Side-chain substitutions in a minibinder against an HTH cro/C1-type domain-containing protein

The site on this HTH cro/C1-type domain-containing protein posed a problem of mixed chemistry. Leucine, isoleucine and phenylalanine side chains formed an oily surface across helices and strands, with acidic residues and polar backbone groups close by. A binder had to cover the nonpolar surface without stripping those polar groups of water and leaving them unpaired.

Target sequence: MTTLKERLKESRKKAGKTQAEVAEAVKMSQPAYQALESGKNQKSSFLPQIAQFLGVDVLWLQNGETNKNAGAVVSLNKLDIEAFKKQHNILDSDDAVLFSKIIEKPFVISKRWVPVKAYSKMGMDGYFSDMGYEGNGGDGYIPTHAAGEKAYGIKGTGDSMFPAIRNGWFVVCDPDAEPVPMEFVQVCLKDGRCTIKEFIGIQNDVLSLIAVNGGERLTFNMDEVESVTAITDIVPPSQHKPEHPNSY

Starting binder, 63 residues: MSRRENRRQDRAVLRFMEDFIFWLFRKQYGPELEPREYYAAKGVLRARYREYRRRMRAARRRQ

Predicted structure:
Amino acid sequence: MTTLKERLKESRKKAGKTQAEVAEAVKMSQPAYQALESGKNQKSSFLPQIAQFLGVDVLWLQNGETNKNAGAVVSLNKLDIEAFKKQHNILDSDDAVLFSKIIEKPFVISKRWVPVKAYSKMGMDGYFSDMGYEGNGGDGYIPTHAAGEKAYGIKGTGDSMFPAIRNGWFVVCDPDAEPVPMEFVQVCLKDGRCTIKEFIGIQNDVLSLIAVNGGERLTFNMDEVESVTAITDIVPPSQHKPEHPNSY
Amino acid sequence: MSRRENRRQDRAVLRFMEDFIFWLFRKQYGPELEPREYYAAKGVLRARYREYRRRMRAARRRQ
């Protein structure tokens, strides 16, 4: 129930920008921008550009309403990139030029709802089995950011991963992400068993892992491994939904 | 460019990206930076870099 002027002021202060900086970035006069923040004007064709510059959703800025599945837009501009380079004494090397080209475009940190796959409960040994493929995952949805289109959730059960992954909590697996040493992976064996472990690496066709609850090292020959899938997020049970939020 | 030089450039560019996102989020959110959003931003930029390198390899094959 906030007003446009309140949303503008809050967004600008959170972005650490002055009214003059916003006006310059979107190529409007500062008096025209100030009229929006004072409430003198309640409409402007510049609101989409202002929203992009301040890193907020356009519909929310305009109307106070939020698309439940709209992602956050990280608004990048030349001033932020140049300020970063200046503050960190980054000279124009080939690497710095390439860095600048890659990040100059805005990007969205989308809140994505991934399906939770149906797996058996985890045994005391930390193993679980796939209960079959279903198109929508079968056990509801959890939110995550920056997930690939093949990403899915797994509900943690039992205490074999305590305290890092608690009973009833979820992990997000992303087949398109690369496993990272010292982070978690889902390992599925050709015999159908799966487990969640800390990833060390693969060397000489040996997959090396550590138990999530600490300390114990495990290895598998890669010829017995069906897949190693990076875990990119851990999600509390309060965020689980039995149906996709966009089904409204 | 050699395989060793490509790996060096990848590491350098990714380091710049991580440092920039950390700096930007601290500037915007202060010391109360939300870790999940920070790590999400890193993932998006890593994917964007990977896509850029894929497109550059494809463009070279067309020449």

The binder met the target with two helices. Each mutant was compared with the best design so far, called the reference. All structures were predicted by computer, and all outcomes were calculated from their interfaces rather than measured.

Mutant 1. Y to V at position 52 shortened a helix 2 side chain that lay against target L98 and I102. The mutant ranked worse. It could not be placed reliably on the target, so the idea that valine fell short of this patch remained an inference.

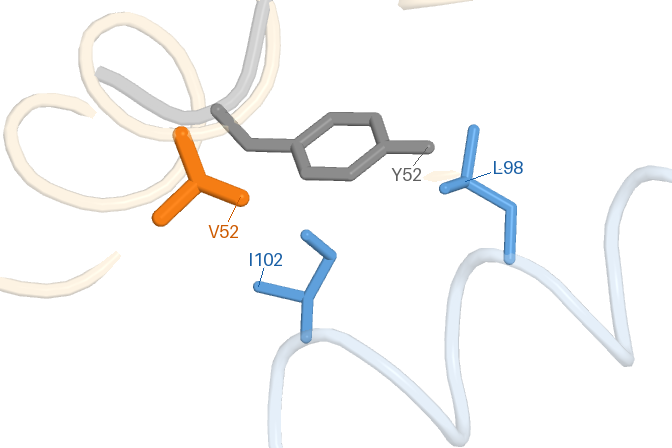
Y to V at position 52, overlaid on the earlier pose near target L98 and I102, with the old side chain gray, the new one orange and target residues blue. Here and below, any dashes link polar atoms that lie close in one sampled model; the description keeps to bonds found in a majority of the models.

Mutant 2. Q to R at position 9, in helix 1, replaced a glutamine that hydrogen-bonded to target D95 and touched L98. Computed binding went down. Arginine might have paired with the aspartate, but no dependable binding geometry emerged to show what it did.

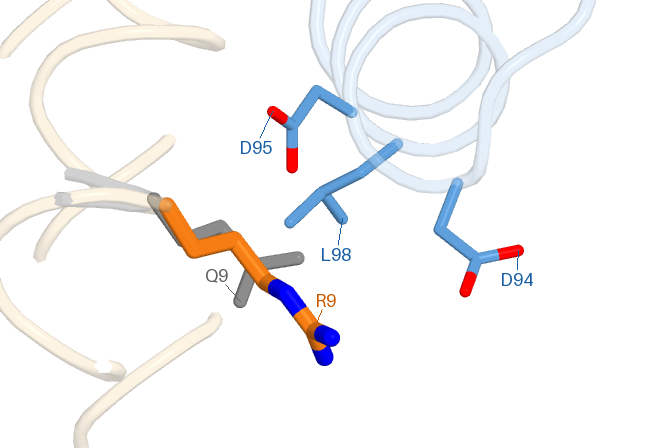
Q to R at position 9, overlaid on the earlier pose, with target D94, D95 and L98.

Mutant 3. R to L at position 48 removed a helix 2 arginine that hydrogen-bonded to the target backbone at I102, K105 and P106 and leaned on F107. This mutant was expected to be a far stronger binder and became the reference. The binder shifted, bringing its L48 against target L76 and F107, and its P35 against target A164 and F184, while binder R8 and Q9 lost their polar links to target D95. A compact nonpolar residue probably suited this hydrophobic area better and let the helix settle differently.

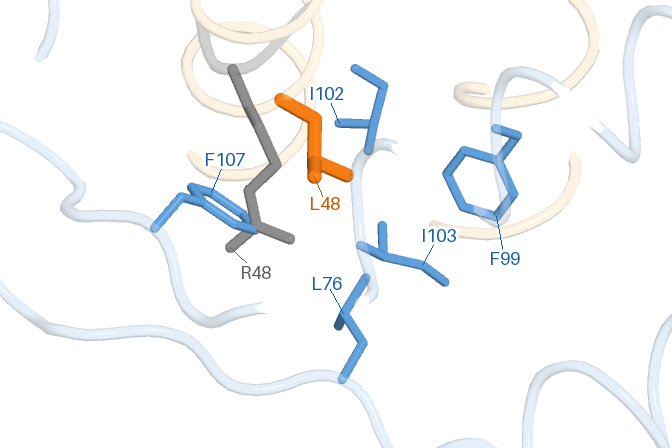
R to L at position 48, with the old binder overlaid on the new pose near target L76, I102 and F107.

Mutant 4. In the shifted pose, K42 of binder helix 2 formed a salt bridge with target E183. With K to Y at position 42, the design ranked far worse. Its placement was uncertain, though loss of the charge pair was a plausible cause.

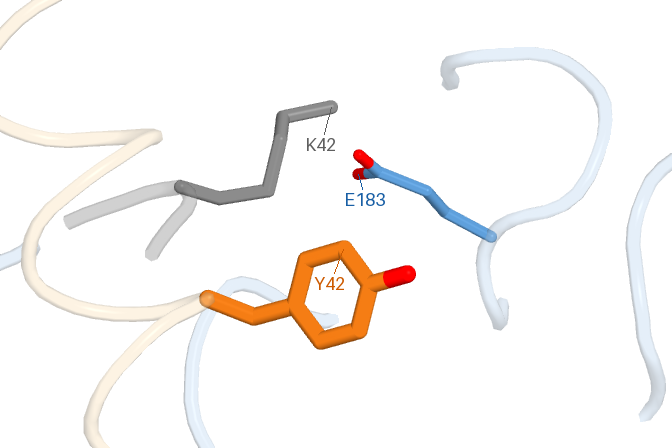
K to Y at position 42, beside target E183.

Mutant 5. Y to N at position 39 took away a helix 2 tyrosine that lay across target F184 and I231 through I234, hydrogen-bonding to the backbone of F184 and I231. Computed binding fell sharply, and the prediction gave no trustworthy arrangement. Asparagine was probably too small to supply both the packing and the reach.

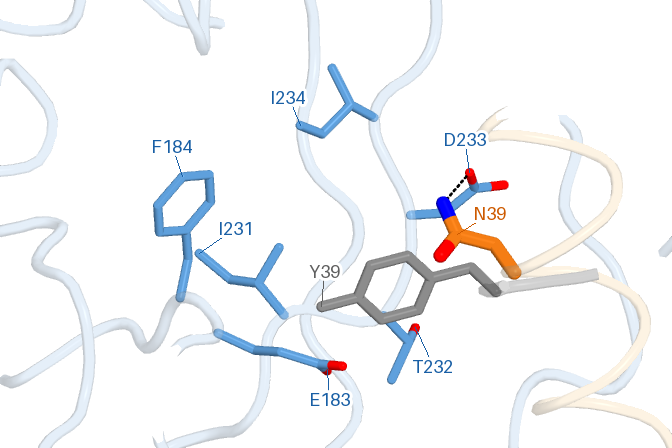
Y to N at position 39, with target E183, F184 and I231 through I234.

Mutant 6. M to F at position 17 changed a helix 1 residue that rested on target F99. The substitution was expected to enhance affinity and was carried forward. The ring reached target I102 and I103 as well as F99, apparently filling the hydrophobic surface more fully. Binder R8 also regained its salt bridge with target D95.

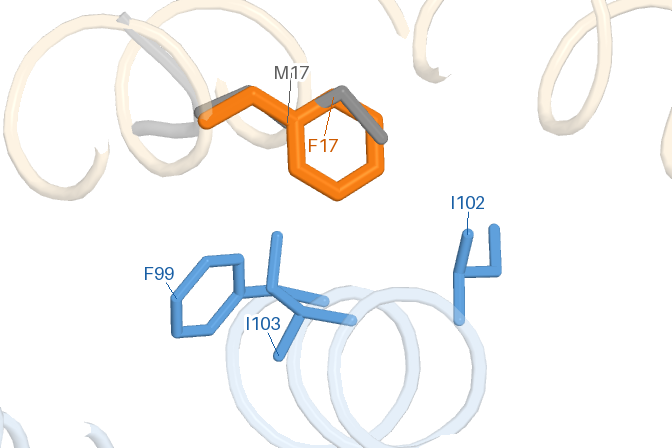
M to F at position 17, with target F99, I102 and I103.

Mutant 7. E to F at position 51 replaced a helix 2 glutamate that only grazed target I102. The mutant ranked worse. The ring met target I102, K105 and F107, while binder V13 lost touch with target F99; these contacts did not clearly explain the result.

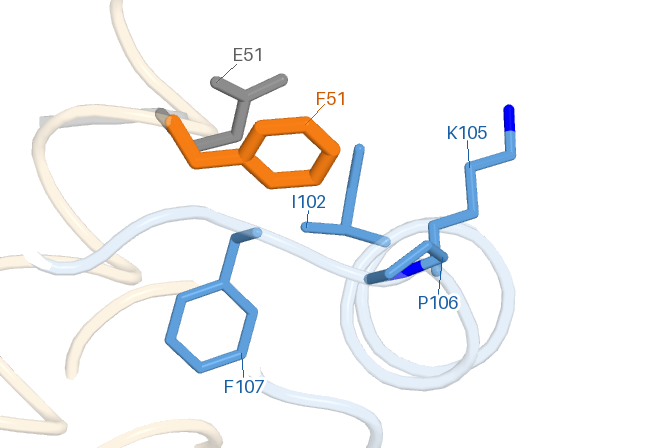
E to F at position 51, with target I102, K105, P106 and F107.

Mutant 8. F to L at position 16 trimmed a helix 1 side chain that contacted target I90, D95, A96 and F99. Computed binding went up, making this the reference. Leucine kept I90 and F99 but no longer touched D95 or A96, perhaps fitting the nonpolar part without crowding the acidic edge.

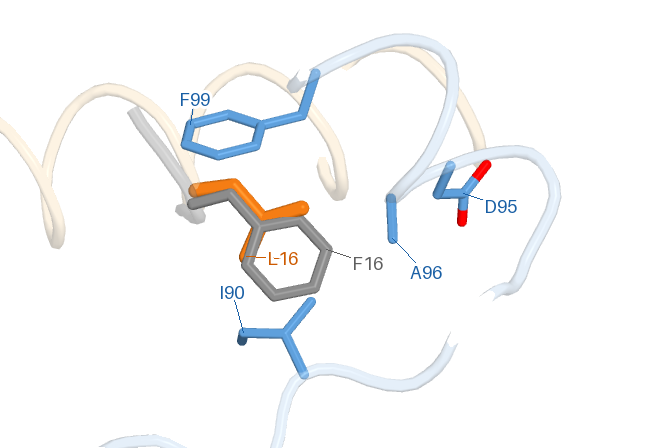
F to L at position 16, with target I90, D95, A96 and F99.

Mutant 9. K to N at position 27 removed the helix 1 lysine that paired with target D80. Computed binding was essentially unchanged, and the reference kept lysine. Asparagine found no lasting partner, suggesting that the salt bridge contributed little.

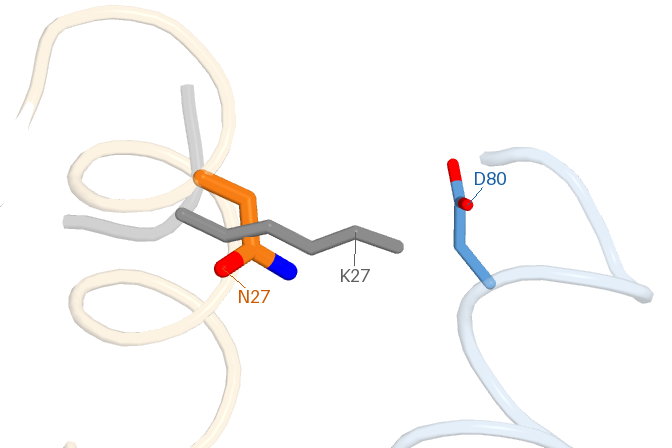
K to N at position 27, beside target D80.

Mutant 10. R to I at position 8 was combined with L to Y at position 48. The helix 1 arginine had paired with target D95, and the leucine had sat against target I103 and F107. Together the substitutions were expected to hurt greatly. Isoleucine made no stable contact, whereas tyrosine kept leucine's partners and added target L76; binder Y39 lost hydrogen bonds to target H145 and I231. The missing charge, the added bulk or both could have been responsible.

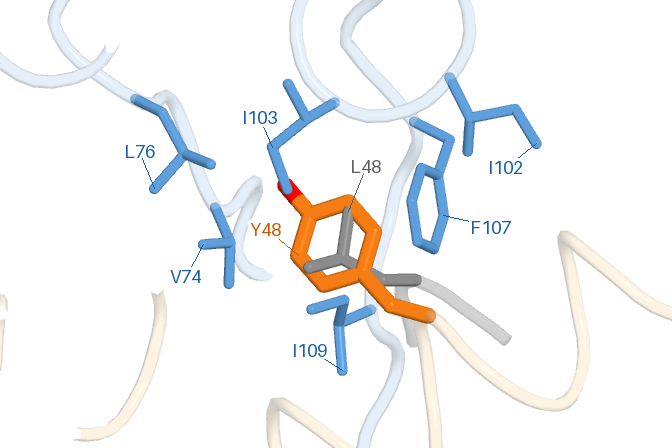
L to Y at position 48, with target residues including L76, I103 and F107.

Mutant 11. Q to N at position 9 shortened a glutamine that now rested on target L98. The mutant was expected to be a much weaker binder. Asparagine only brushed target D95, and binder R8 and A12 lost their hold on that residue. Glutamine's extra length may have helped seat this end of helix 1.

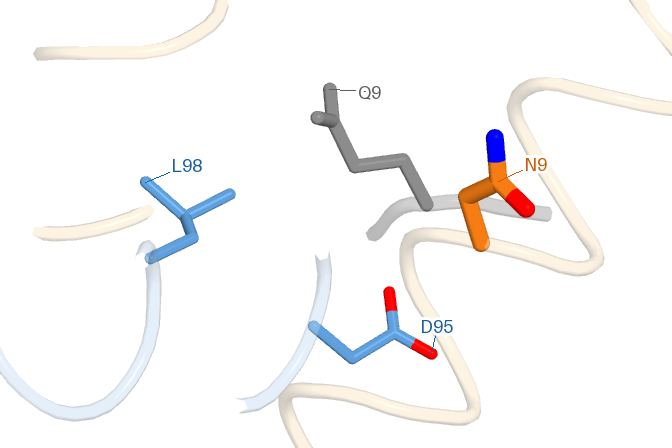
Q to N at position 9, with target D95 and L98.

Mutant 12. L to V at position 16 further shrank the residue touching target I90 and F99. This ranked far worse. Valine retained only F99, and binder R8, A12 and V13 also lost contacts. Since leucine had also outranked phenylalanine, the position seemed to favor an intermediate size, although valine's lower helix propensity may have contributed.

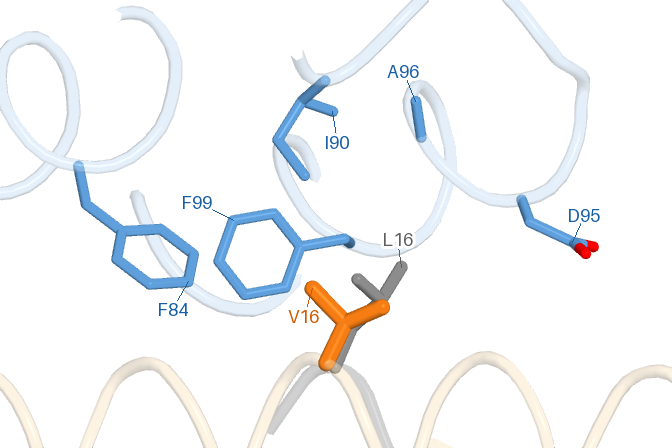
L to V at position 16, with target residues including I90, D95 and F99.

Mutant 13. Y to I at position 39 replaced the tyrosine that covered target F184 and I231 through I234 and hydrogen-bonded to H145, F184 and I231. The substitution was expected to reduce affinity markedly. Isoleucine scarcely reached target D233, while binder P35 and Y38 came away from target F184 and E183, respectively. Hydrophobic character alone appeared insufficient here.

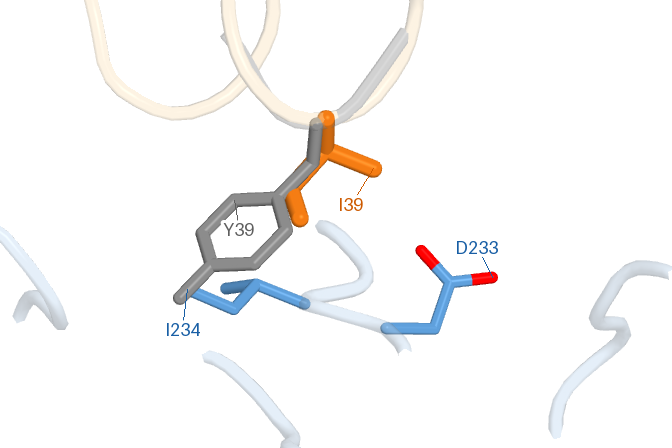
Y to I at position 39, with the old binder overlaid on the new pose near target D233 and I234.

Mutant 14. F to V at position 20 and W to F at position 23 came together in helix 1. The phenylalanine had touched target D80, I81, F84, F99 and I103; the tryptophan had touched D80, A83, F84 and H88 and hydrogen-bonded to Q87. Computed binding declined. Valine kept target F84, F99 and I103, and the new phenylalanine kept A83 and F84. Reduced coverage and the lost indole hydrogen bond were likely causes, but their effects could not be separated.

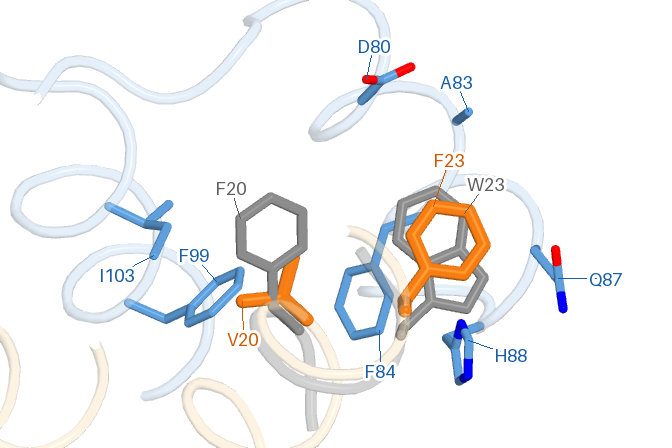
F to V at position 20 and W to F at position 23, with target residues including F84, Q87 and F99.

Mutant 15. Y to W at position 39 enlarged the ring whose hydroxyl could reach the target backbone at F184 and I231. The mutant ranked far below the reference. Tryptophan preserved the packing and added target E183, yet made none of the hydrogen bonds. Together with the asparagine and isoleucine results, this suggested a need for both tyrosine's shape and its hydroxyl.

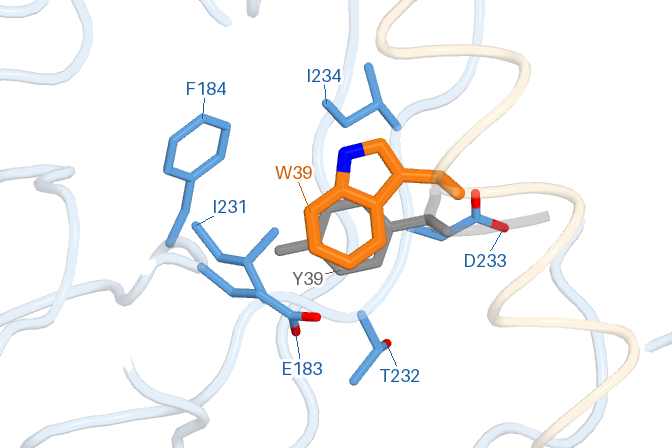
Y to W at position 39, with target E183, F184 and I231 through I234.

Mutant 16. R to A at position 46 accompanied Y to M at position 52, both in helix 2. The arginine had touched target A146, and the tyrosine L98 and I102. The pair was expected to reduce affinity. Alanine had no persistent contact, methionine traded target L98 for I103, and binder Y39 lost hydrogen bonds to target H145 and I231. Removing the ring at position 52 may have mattered, as in mutant 1, but neither substitution was tested alone.

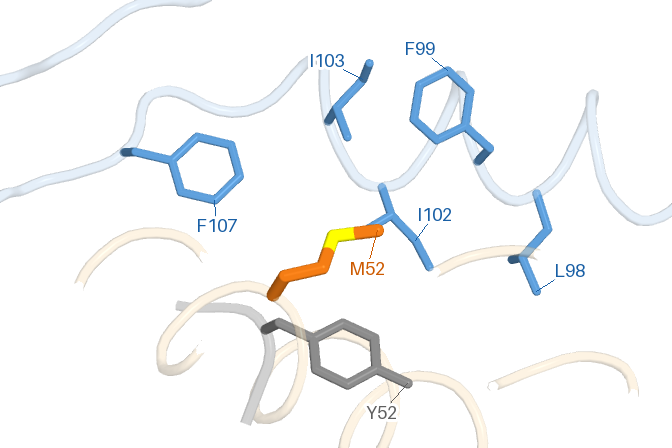
Y to M at position 52, with target residues including L98, I102 and I103.

Mutant 17. R to S at position 46 was paired with E to F at position 51, replacing residues that rested on target A146 and skimmed I102, respectively. The combination was expected to help and became the reference. Serine lightly touched target H145, phenylalanine lay against I102, K105 and F107, and binder F20 and R55 gained contacts with target L76 and K105, respectively. The same phenylalanine had ranked worse in mutant 7, so the difference may have come from the serine or from leucine now occupying position 16.

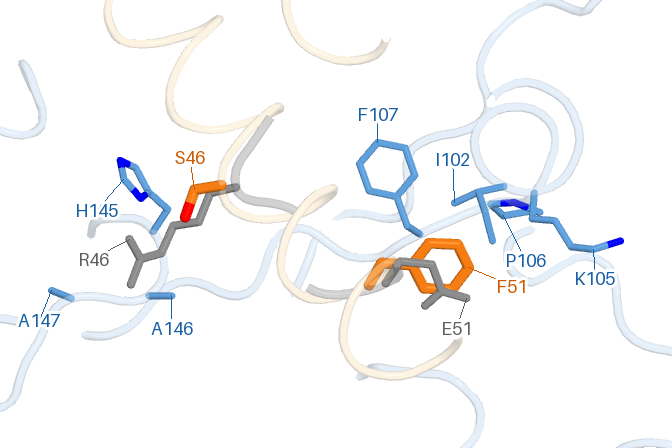
R to S at position 46 and E to F at position 51, with target residues including I102, K105, F107, H145 and A146.

Mutant 18. K to Y at position 27 put a ring in place of the lysine paired with target D80. Computed binding dropped steeply, and the binder's position could not be established. Because asparagine had been tolerated, the ring's bulk seemed a likelier cause than the lost salt bridge.

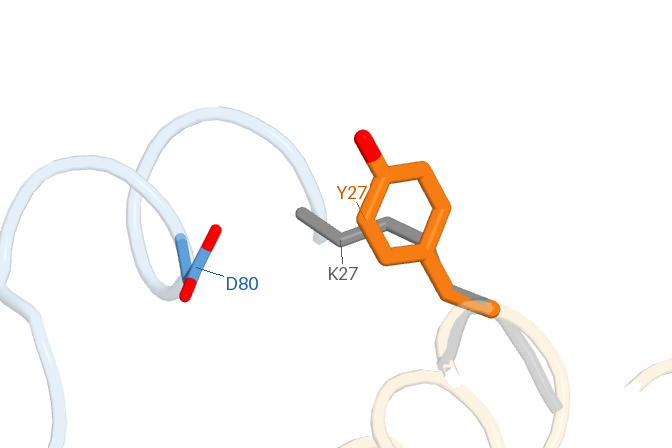
K to Y at position 27, overlaid on the earlier pose beside target D80.

Mutant 17 was the best design overall, ranking far above the start with a confidently predicted interface. It carried F to L at position 16, M to F at 17, R to S at 46, R to L at 48 and E to F at 51.

Final sequence: MSRRENRRQDRAVLRLFEDFIFWLFRKQYGPELEPREYYAAKGVLSALYRFYRRRMRAARRRQ

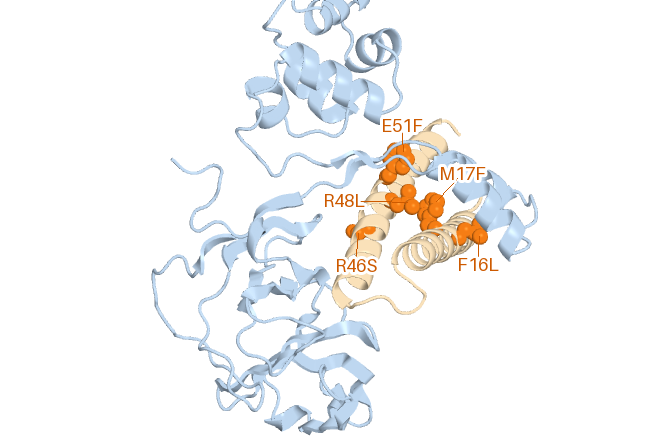
The final complex, with the target pale blue, the binder pale orange and side chains that differ from the start as orange spheres.

The predictions favored a closely sized hydrophobic face with selected polar anchors. On binder helix 1, that meant leucine at 16 against target I90 and F99, phenylalanine at 17 against F99, I102 and I103, and the large rings at 20 and 23 around target F84. Glutamine was preferred at 9, beside the binder R8 salt bridge to target D95. On helix 2, they favored tyrosine at 39 for the target backbone at F184 and I231, lysine at 42 for E183, leucine at 48 for I103 and F107, and tyrosine at 52 for L98 and I102. Serine at 46 and phenylalanine at 51 were supported only as a pair. The predictions argued against replacing binder Y39, shrinking position 16 or 52 to valine, keeping arginine at 48, and placing tyrosine at 27 or 42.